# Single swaps in a nanobody against a DUF4258 domain-containing protein

The target was a DUF4258 domain-containing protein from the DPANN group.

Target sequence: MYDLESCELQASKHFRNKYMKKWNWDYKDLRDALREANVEKVGKNKFEAFLKGKEGSKKVIFVFYPEFETIFAISGAEGD

Starting nanobody, numbered sequentially rather than by an antibody scheme: EVQLVESGGGLVQAGGSLRLFCAASGFTNLNISMAWLRQAPGKRREWVAYIRGDGRTFYADSVRDRFTISRDNAKNTVSLQMNSLKPEDTAIYFCAALSIESRYVYSVEDIFGHWGQGTQVTVSS

Predicted complex (target, then binder):
């Protein structure tokens, strides 16, 4: 498993332009969100981070490569 | 427009050293993570060294303690110092920059959206 505080955070153009822009997140917000989220492993290197908030739920889909100690946020979703 | 151009490849005897350079242009963010990858004849391309935006470096086990990746932000270049070269280091070496263009990542190579054309390194015994 990863140590979030030592990881580099990167985001795909898709995640930045669609989700981070809409949510008004910078990388500090992304790190805070991942710290608070319920995280599920859904593939070999793929994870889903679930966040429940007052304004509805958010999901961050990310991959983690331990070789680089880096988390790559690639997509997201919204719910009620 | 992002462009990556490698240089410094050539023929060298086993035990020798070689330094590769990657000139990067067209980036708007100085914190771009960069890597060197290589492809030996008949083999899949493999990553060799990675330098994060914060300057931390990472190496494949096969090159640890022999290769050093470094960055010169003033010249916008990334280099790979290769020491104690072995015949099995013979490969085309590629410089690559992190840029995830797709919403899908199936292998580590998919995190690199920009690639140079490669430079040949040949290590003779």
């Amino acid at each position: 498993m990863y140590d979030l505080e030592s990881c580099e955070l990167q985001a795909s153009k898709h995640f930045r332009n669609k989700y981070m822009k809409k949510w008004n997140w910078d990388y500090k917000d992304l790190r805070d969100a991942l710290r608070e989220a319920n995280v599920e492993k859904v593939g070999k290197n793929k994870f889903e981070a679930f966040l429940k908030g007052k304004e509805g739920s958010k999901k961050v889909i990310f991959v983690f490569y331990p070789e680089f100690e880096t988390i790559f946020a690639i997509s997201g979703a919204e719910g009620d | 427009e992002v462009q990556l151009v490698e240089s410094g490849g050539g023929l060298v005897q086993a035990g020798g050293s070689l330094r590769l350079f990657c000139a990067a242009s067209g980036f708007t963010n100085l914190n771009i993570s960069m890597a060197w990858l290589r492809q030996a004849p008949g083999k899949r391309r493999e990553w060799v060294a990675y330098i994060r935006g914060d300057g931390r470096t990472f190496y494949a086990d096969s090159v640890r303690d022999r290769f050093t990746i470094s960055r010169d932000n003033a010249k916008n270049t990334v280099s790979l110092q290769m020491n104690s070269l072995k015949p099995e280091d013979t490969a085309i070496y590629f410089c690559a920059a992190l840029s995830i263009e797709s919403r899908y990542v199936y292998s580590v190579e998919d995190i690199f959206g920009h690639w140079g054309q490669g430079t040949q390194v040949t290590v003779s015994s």

All structures and outcomes here were computed, so each verdict rests on a prediction rather than an assay.

## 1. Ser102Gln

Ser102 in the binder's CDR3, which only grazed target Ser12, was lengthened to glutamine. Put simply, Ser102Gln was predicted to make the binder stick less tightly. The variant could not be placed reliably on the target, so no contacts explained the loss. The starting design remained the current lead.

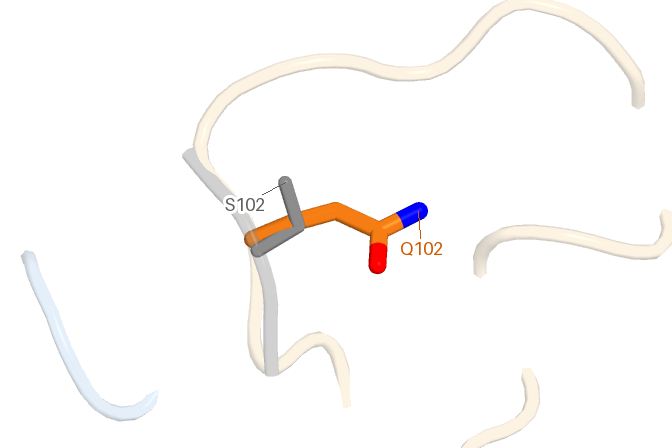
Ser102Gln, with the old side chain gray and the new one orange; target residues, blue in close-ups, are too distant to appear. The close-ups each come from a single predicted structure, whose polar contacts are dashed; the discussion ignores those that don't recur across predictions.

## 2. Phe58Arg

Phe58 in CDR2, which rested against target Phe68 and Glu69, became arginine. By the model's reckoning, this variant was about as good a binder as the current lead, and it was not kept. Arg58 retained both contacts, reached target Glu67 and formed a salt bridge with Glu69. Binder Arg52 also gained a bridge to Glu69 while Arg56 lost its own, suggesting that the gains and losses roughly cancelled.

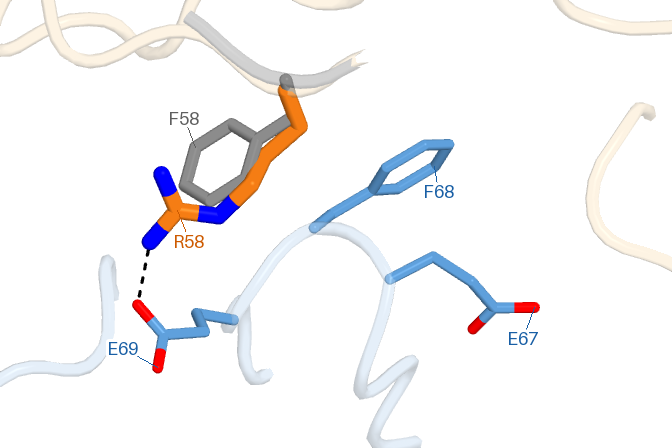
Phe58Arg with target Glu67, Phe68 and Glu69.

## 3. Arg103Leu

Arg103 in CDR3, which lay against target His14, was replaced by leucine. The swap seemed to hurt predicted binding and was dropped. No dependable arrangement of the complex emerged, although a shorter, wholly nonpolar side chain may have been a poorer partner for the histidine.

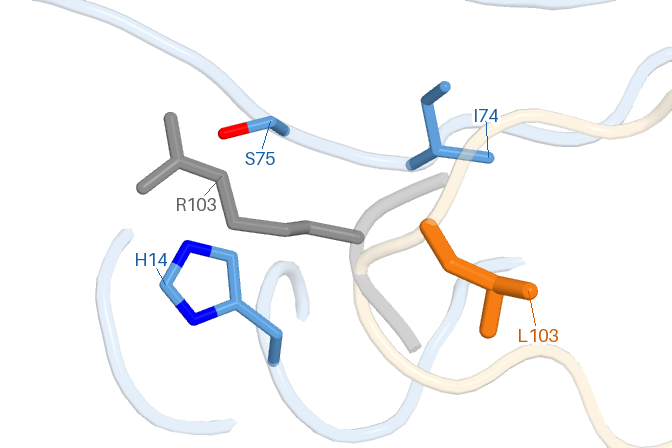
Arg103Leu with target His14, Ile74 and Ser75.

## 4. Arg56Lys

Arg56 in CDR2, which formed a salt bridge with target Glu69, became lysine. The swap left the nanobody a stronger predicted binder, and this variant became the current lead. Lys56 made the same bridge, so the contacts did not explain the gain. Its compact charged group may have fitted more easily beside the glutamate.

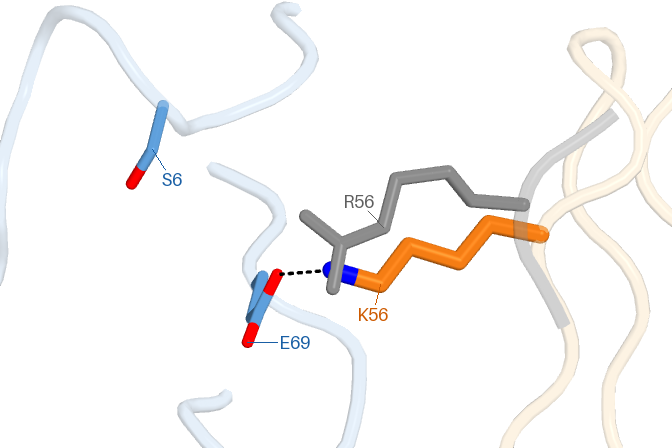
Arg56Lys with target Ser6 and Glu69.

## 5. Tyr50Val

Tyr50 in CDR2, which leaned on target Phe68, was reduced to valine. Relative to the current lead, Tyr50Val was predicted to bind far worse and was discarded. Its position on the target was uncertain. Valine probably lacked the reach and broad surface with which the tyrosine had met Phe68.

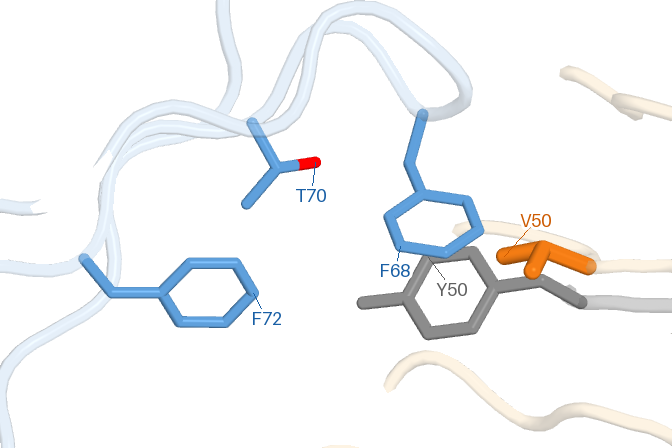
Tyr50Val with target Phe68, Thr70 and Phe72.

## 6. Val105Tyr

Val105 in CDR3, nestled against target Val63 and Tyr65, was enlarged to tyrosine. In short, Val105Tyr loosened the binder's predicted grip and was not kept. Tyr105 still met Val63 but exchanged Tyr65 for target Phe72 and Ile74. Binder Ile100 lost its contact with Phe72, suggesting that the ring disturbed neighbouring packing at a cost that new hydrogen bonds elsewhere did not repay.

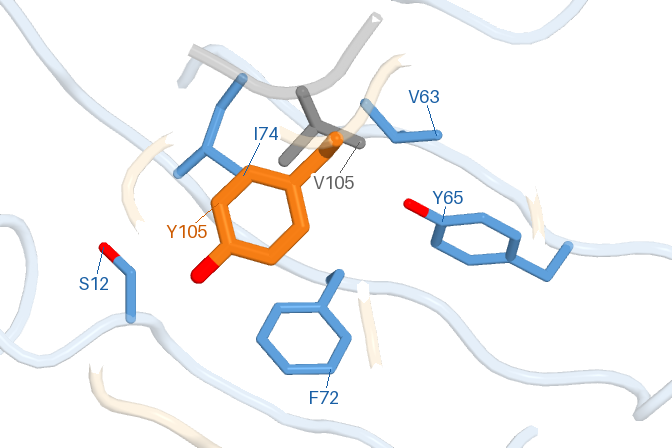
Val105Tyr with target Ser12, Val63, Tyr65, Phe72 and Ile74.

## 7. Val108Trp

Val108 in CDR3 became tryptophan; the valine had touched target Tyr65 and Phe68 and made a backbone hydrogen bond to Tyr65. As modelled, the variant bound about as well as the current lead, which stayed in place. Trp108 kept both interactions with Tyr65 but lost Phe68. The extra bulk appeared to be tolerated without adding useful packing.

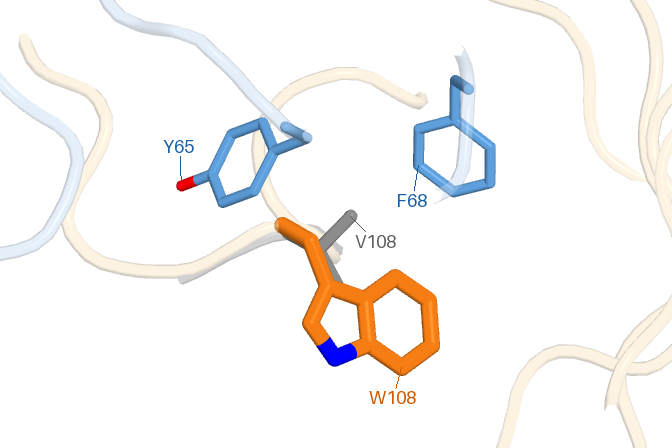
Val108Trp with target Tyr65 and Phe68.

## 8. Ile111Leu

Ile111 in CDR3, which contacted target Phe68 and Phe72, was changed to its isomer leucine. The swap seemed to help predicted binding and was carried forward alongside Arg56Lys. Leu111 held both phenylalanines and also reached target Tyr65. Moving the branch point outward probably let the side chain fit this aromatic cluster more fully.

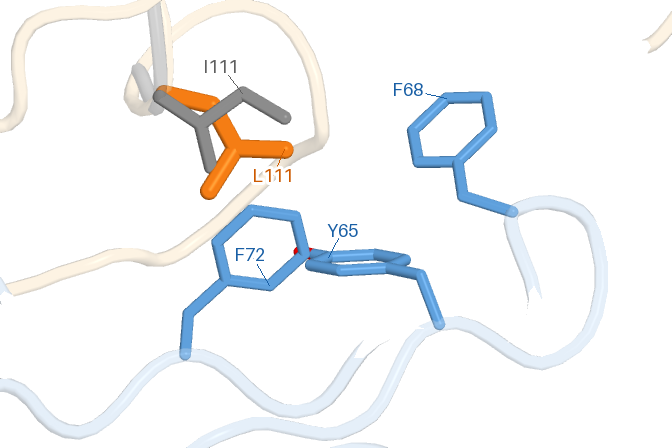
Ile111Leu with target Tyr65, Phe68 and Phe72.

## 9. Ser107Ile

Ser107 in CDR3, which only brushed target Tyr65, became isoleucine. This swap left a much weaker predicted binder and was rejected. Ile107 made the same glancing contact, and small shifts elsewhere did not explain so large a loss. A nonpolar side chain branching next to the backbone may have suited the loop's shape poorly.

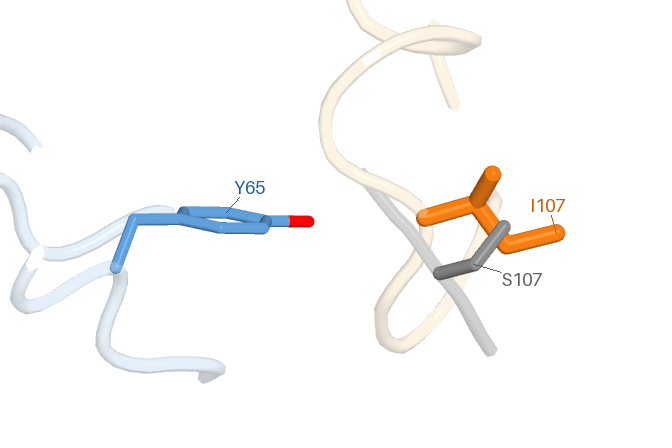
Ser107Ile with target Tyr65.

## 10. Arg52Phe

Arg52 in CDR2 was replaced by phenylalanine. The arginine had lain along target Glu8, forming a salt bridge with it and a hydrogen bond to the backbone of target Glu69. Against the current lead, Arg52Phe was expected to bind far worse and was set aside. No reliable bound structure was obtained. An uncharged ring could supply neither polar interaction, which probably mattered on this acidic surface.

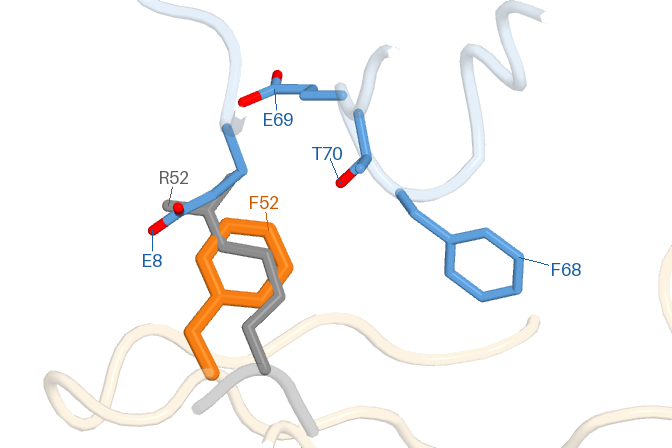
Arg52Phe with target Glu8, Phe68, Glu69 and Thr70.

## 11. Ile100Trp

Ile100 in CDR3, which touched target Ser12 and Phe72 and shared a main-chain hydrogen bond with target Lys13, became tryptophan. Put plainly, Ile100Trp made the modelled binder stick far less tightly, and it was dropped. The prediction did not settle on a trustworthy complex. The large ring system may have kept the two backbones from pairing.

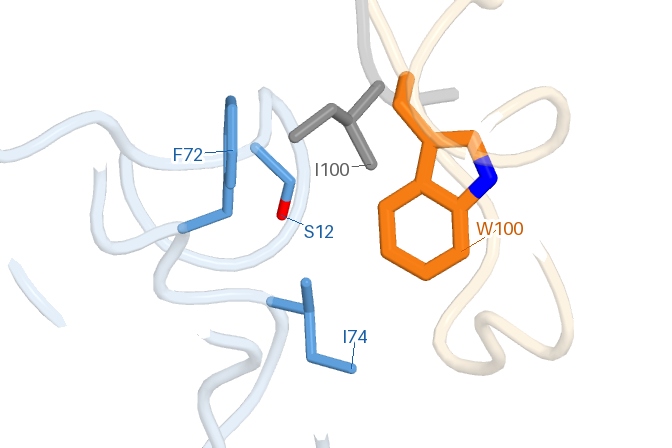
Ile100Trp with target Ser12, Phe72 and Ile74.

## 12. Ser107Gly

Binder Ser107, in marginal contact with target Tyr65, was trimmed to glycine. By the model's estimate, the variant roughly matched the current lead, and it was not adopted. Gly107 likewise only skimmed Tyr65, suggesting that the serine side chain had contributed little.

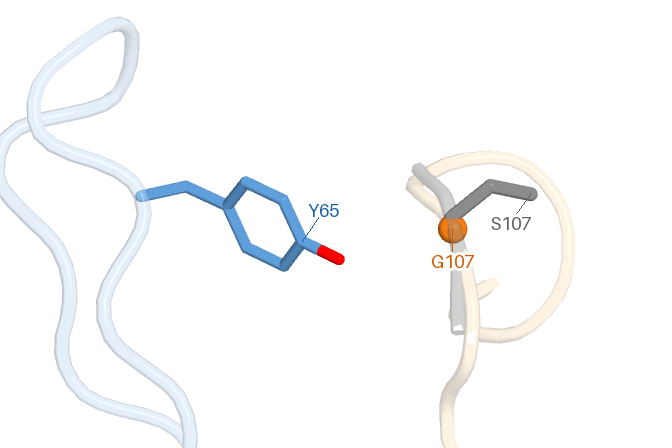
Ser107Gly with target Tyr65.

## 13. Ser107Trp

The same CDR3 serine, at the fringe of target Tyr65, was swapped for tryptophan. The change appeared to hurt computed binding and was not kept. Despite its size, Trp107 hardly engaged Tyr65. Contacts did not distinguish the variants here, but their outcomes suggested a loop position that preferred small residues and tolerated isoleucine's branching least.

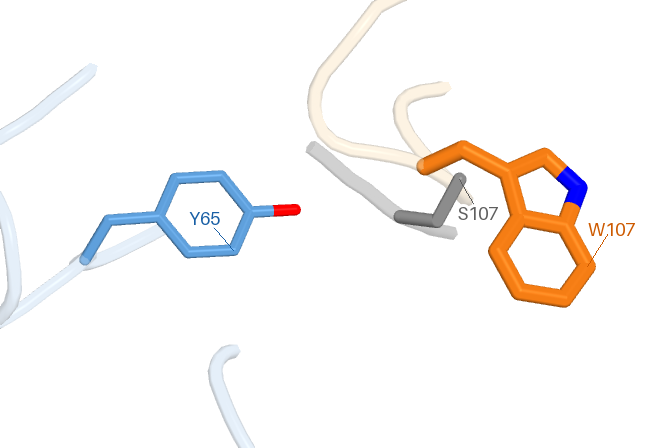
Ser107Trp with target Tyr65.

## 14. Val105Leu

Binder Val105, seated against target Val63 and Tyr65, was extended to leucine. Swapping in leucine gave a weaker predicted binder, so valine stayed. Leu105 kept Val63 and reached target Ile74 but lost Tyr65, while binder Glu101 lost its salt bridge with target Lys13. Both larger residues tried here gave up Tyr65, suggesting that valine's size better matched this site.

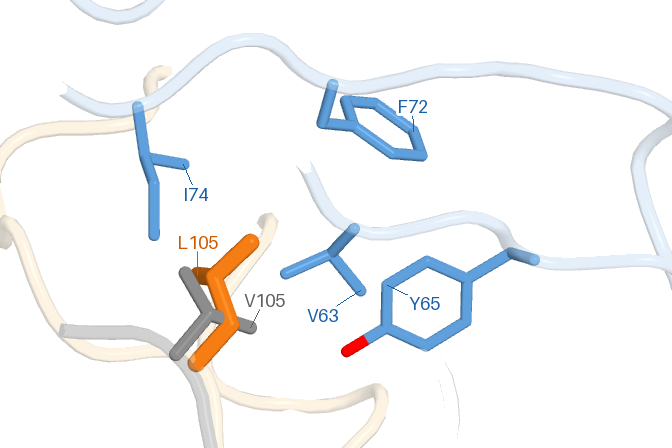
Val105Leu with target Val63, Tyr65, Phe72 and Ile74.

## 15. Ser33Pro

Ser33 in CDR1, which made only faint contact with target Glu8 and Gln10, became proline. Relative to the current lead, Ser33Pro was predicted to bind better, and it joined the earlier retained swaps. Pro33 settled against Gln10, and the backbones of binder Gly53 and Asp54 gained hydrogen bonds to Glu8, although binder Glu101 lost its bridge to target Lys13. The rigid ring may have added packing while steadying the neighbouring CDR2.

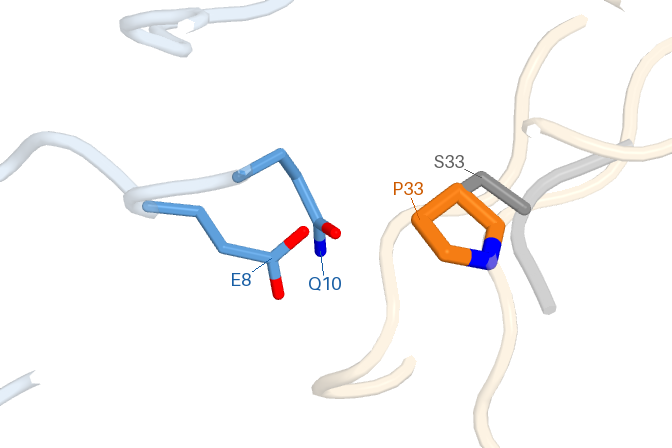
Ser33Pro with target Glu8 and Gln10.

## 16. Leu111Pro

Binder Leu111, which spanned target Tyr65, Phe68 and Phe72, was changed to proline. The swap left the nanobody a far weaker predicted binder and was discarded. Pro111 touched only Tyr65, and binder Val108 lost its packing against Tyr65 and Phe68. Proline probably both shortened the side chain's reach and distorted the loop, which a new contact between binder Phe112 and Phe68 did not offset.

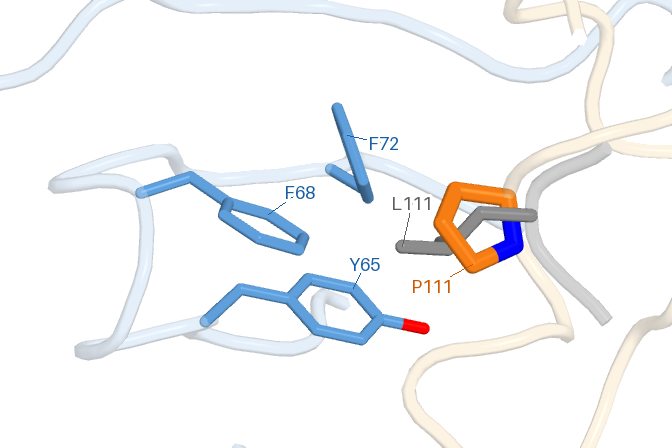
Leu111Pro with target Tyr65, Phe68 and Phe72.

## 17. Gly53Tyr

Gly53 in CDR2, whose backbone formed a hydrogen bond with target Glu8, became tyrosine. Put simply, the variant was predicted to stick about as tightly as the current lead, and it was not retained. Tyr53 preserved that bond, perhaps because it required no particular side chain. Salt bridges from binder Arg52 to target Glu8 and from binder Glu101 to target Lys13 appeared without evident benefit.

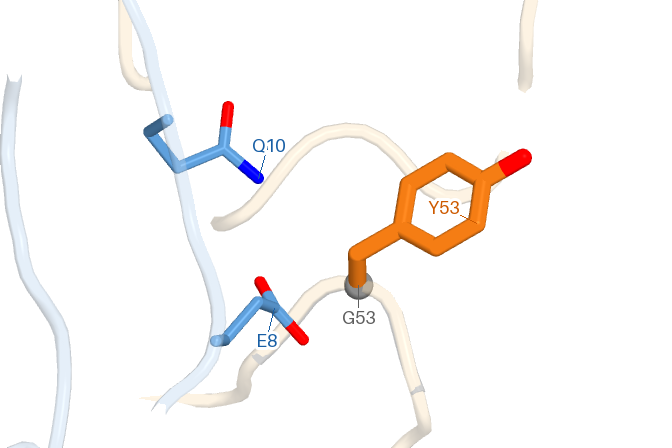
Gly53Tyr with target Glu8 and Gln10.

## The final design

The best design combined Ser33Pro, Arg56Lys and Ile111Leu. It was predicted to bind far better than the starting nanobody, with a confidently modelled interface.

Final sequence: EVQLVESGGGLVQAGGSLRLFCAASGFTNLNIPMAWLRQAPGKRREWVAYIRGDGKTFYADSVRDRFTISRDNAKNTVSLQMNSLKPEDTAIYFCAALSIESRYVYSVEDLFGHWGQGTQVTVSS

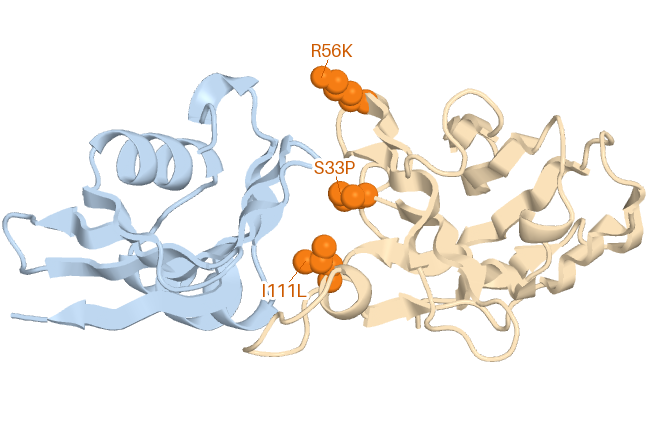
The whole final complex, with the target pale blue, the binder pale orange and the side chains that differ from the start as orange spheres.

## What the predictions favored

On the target's nonpolar patch of Val63, Tyr65, Phe68 and Phe72, the predictions favored fit over bulk. The preferred binder residues were Leu111 across the aromatic rings, a compact Val105, an aromatic Tyr50 against Phe68, and a medium-sized Ile100 beside Phe72, its backbone paired with target Lys13.

Around the target's acidic Glu8 and Glu69, they favored positive charge, supplied by binder Arg52 and by lysine rather than arginine at position 56. Proline was preferred at binder position 33, against target Gln10, and arginine over leucine at 103, against target His14.

The binder changes to avoid were enlarging positions 100, 102, 105 or 107, shrinking Tyr50, making Arg52 or Arg103 nonpolar, and placing proline at 111. Positions 53, 58 and 108 accepted the very different side chains tried there, but with no gain in predicted binding, even where new salt bridges formed.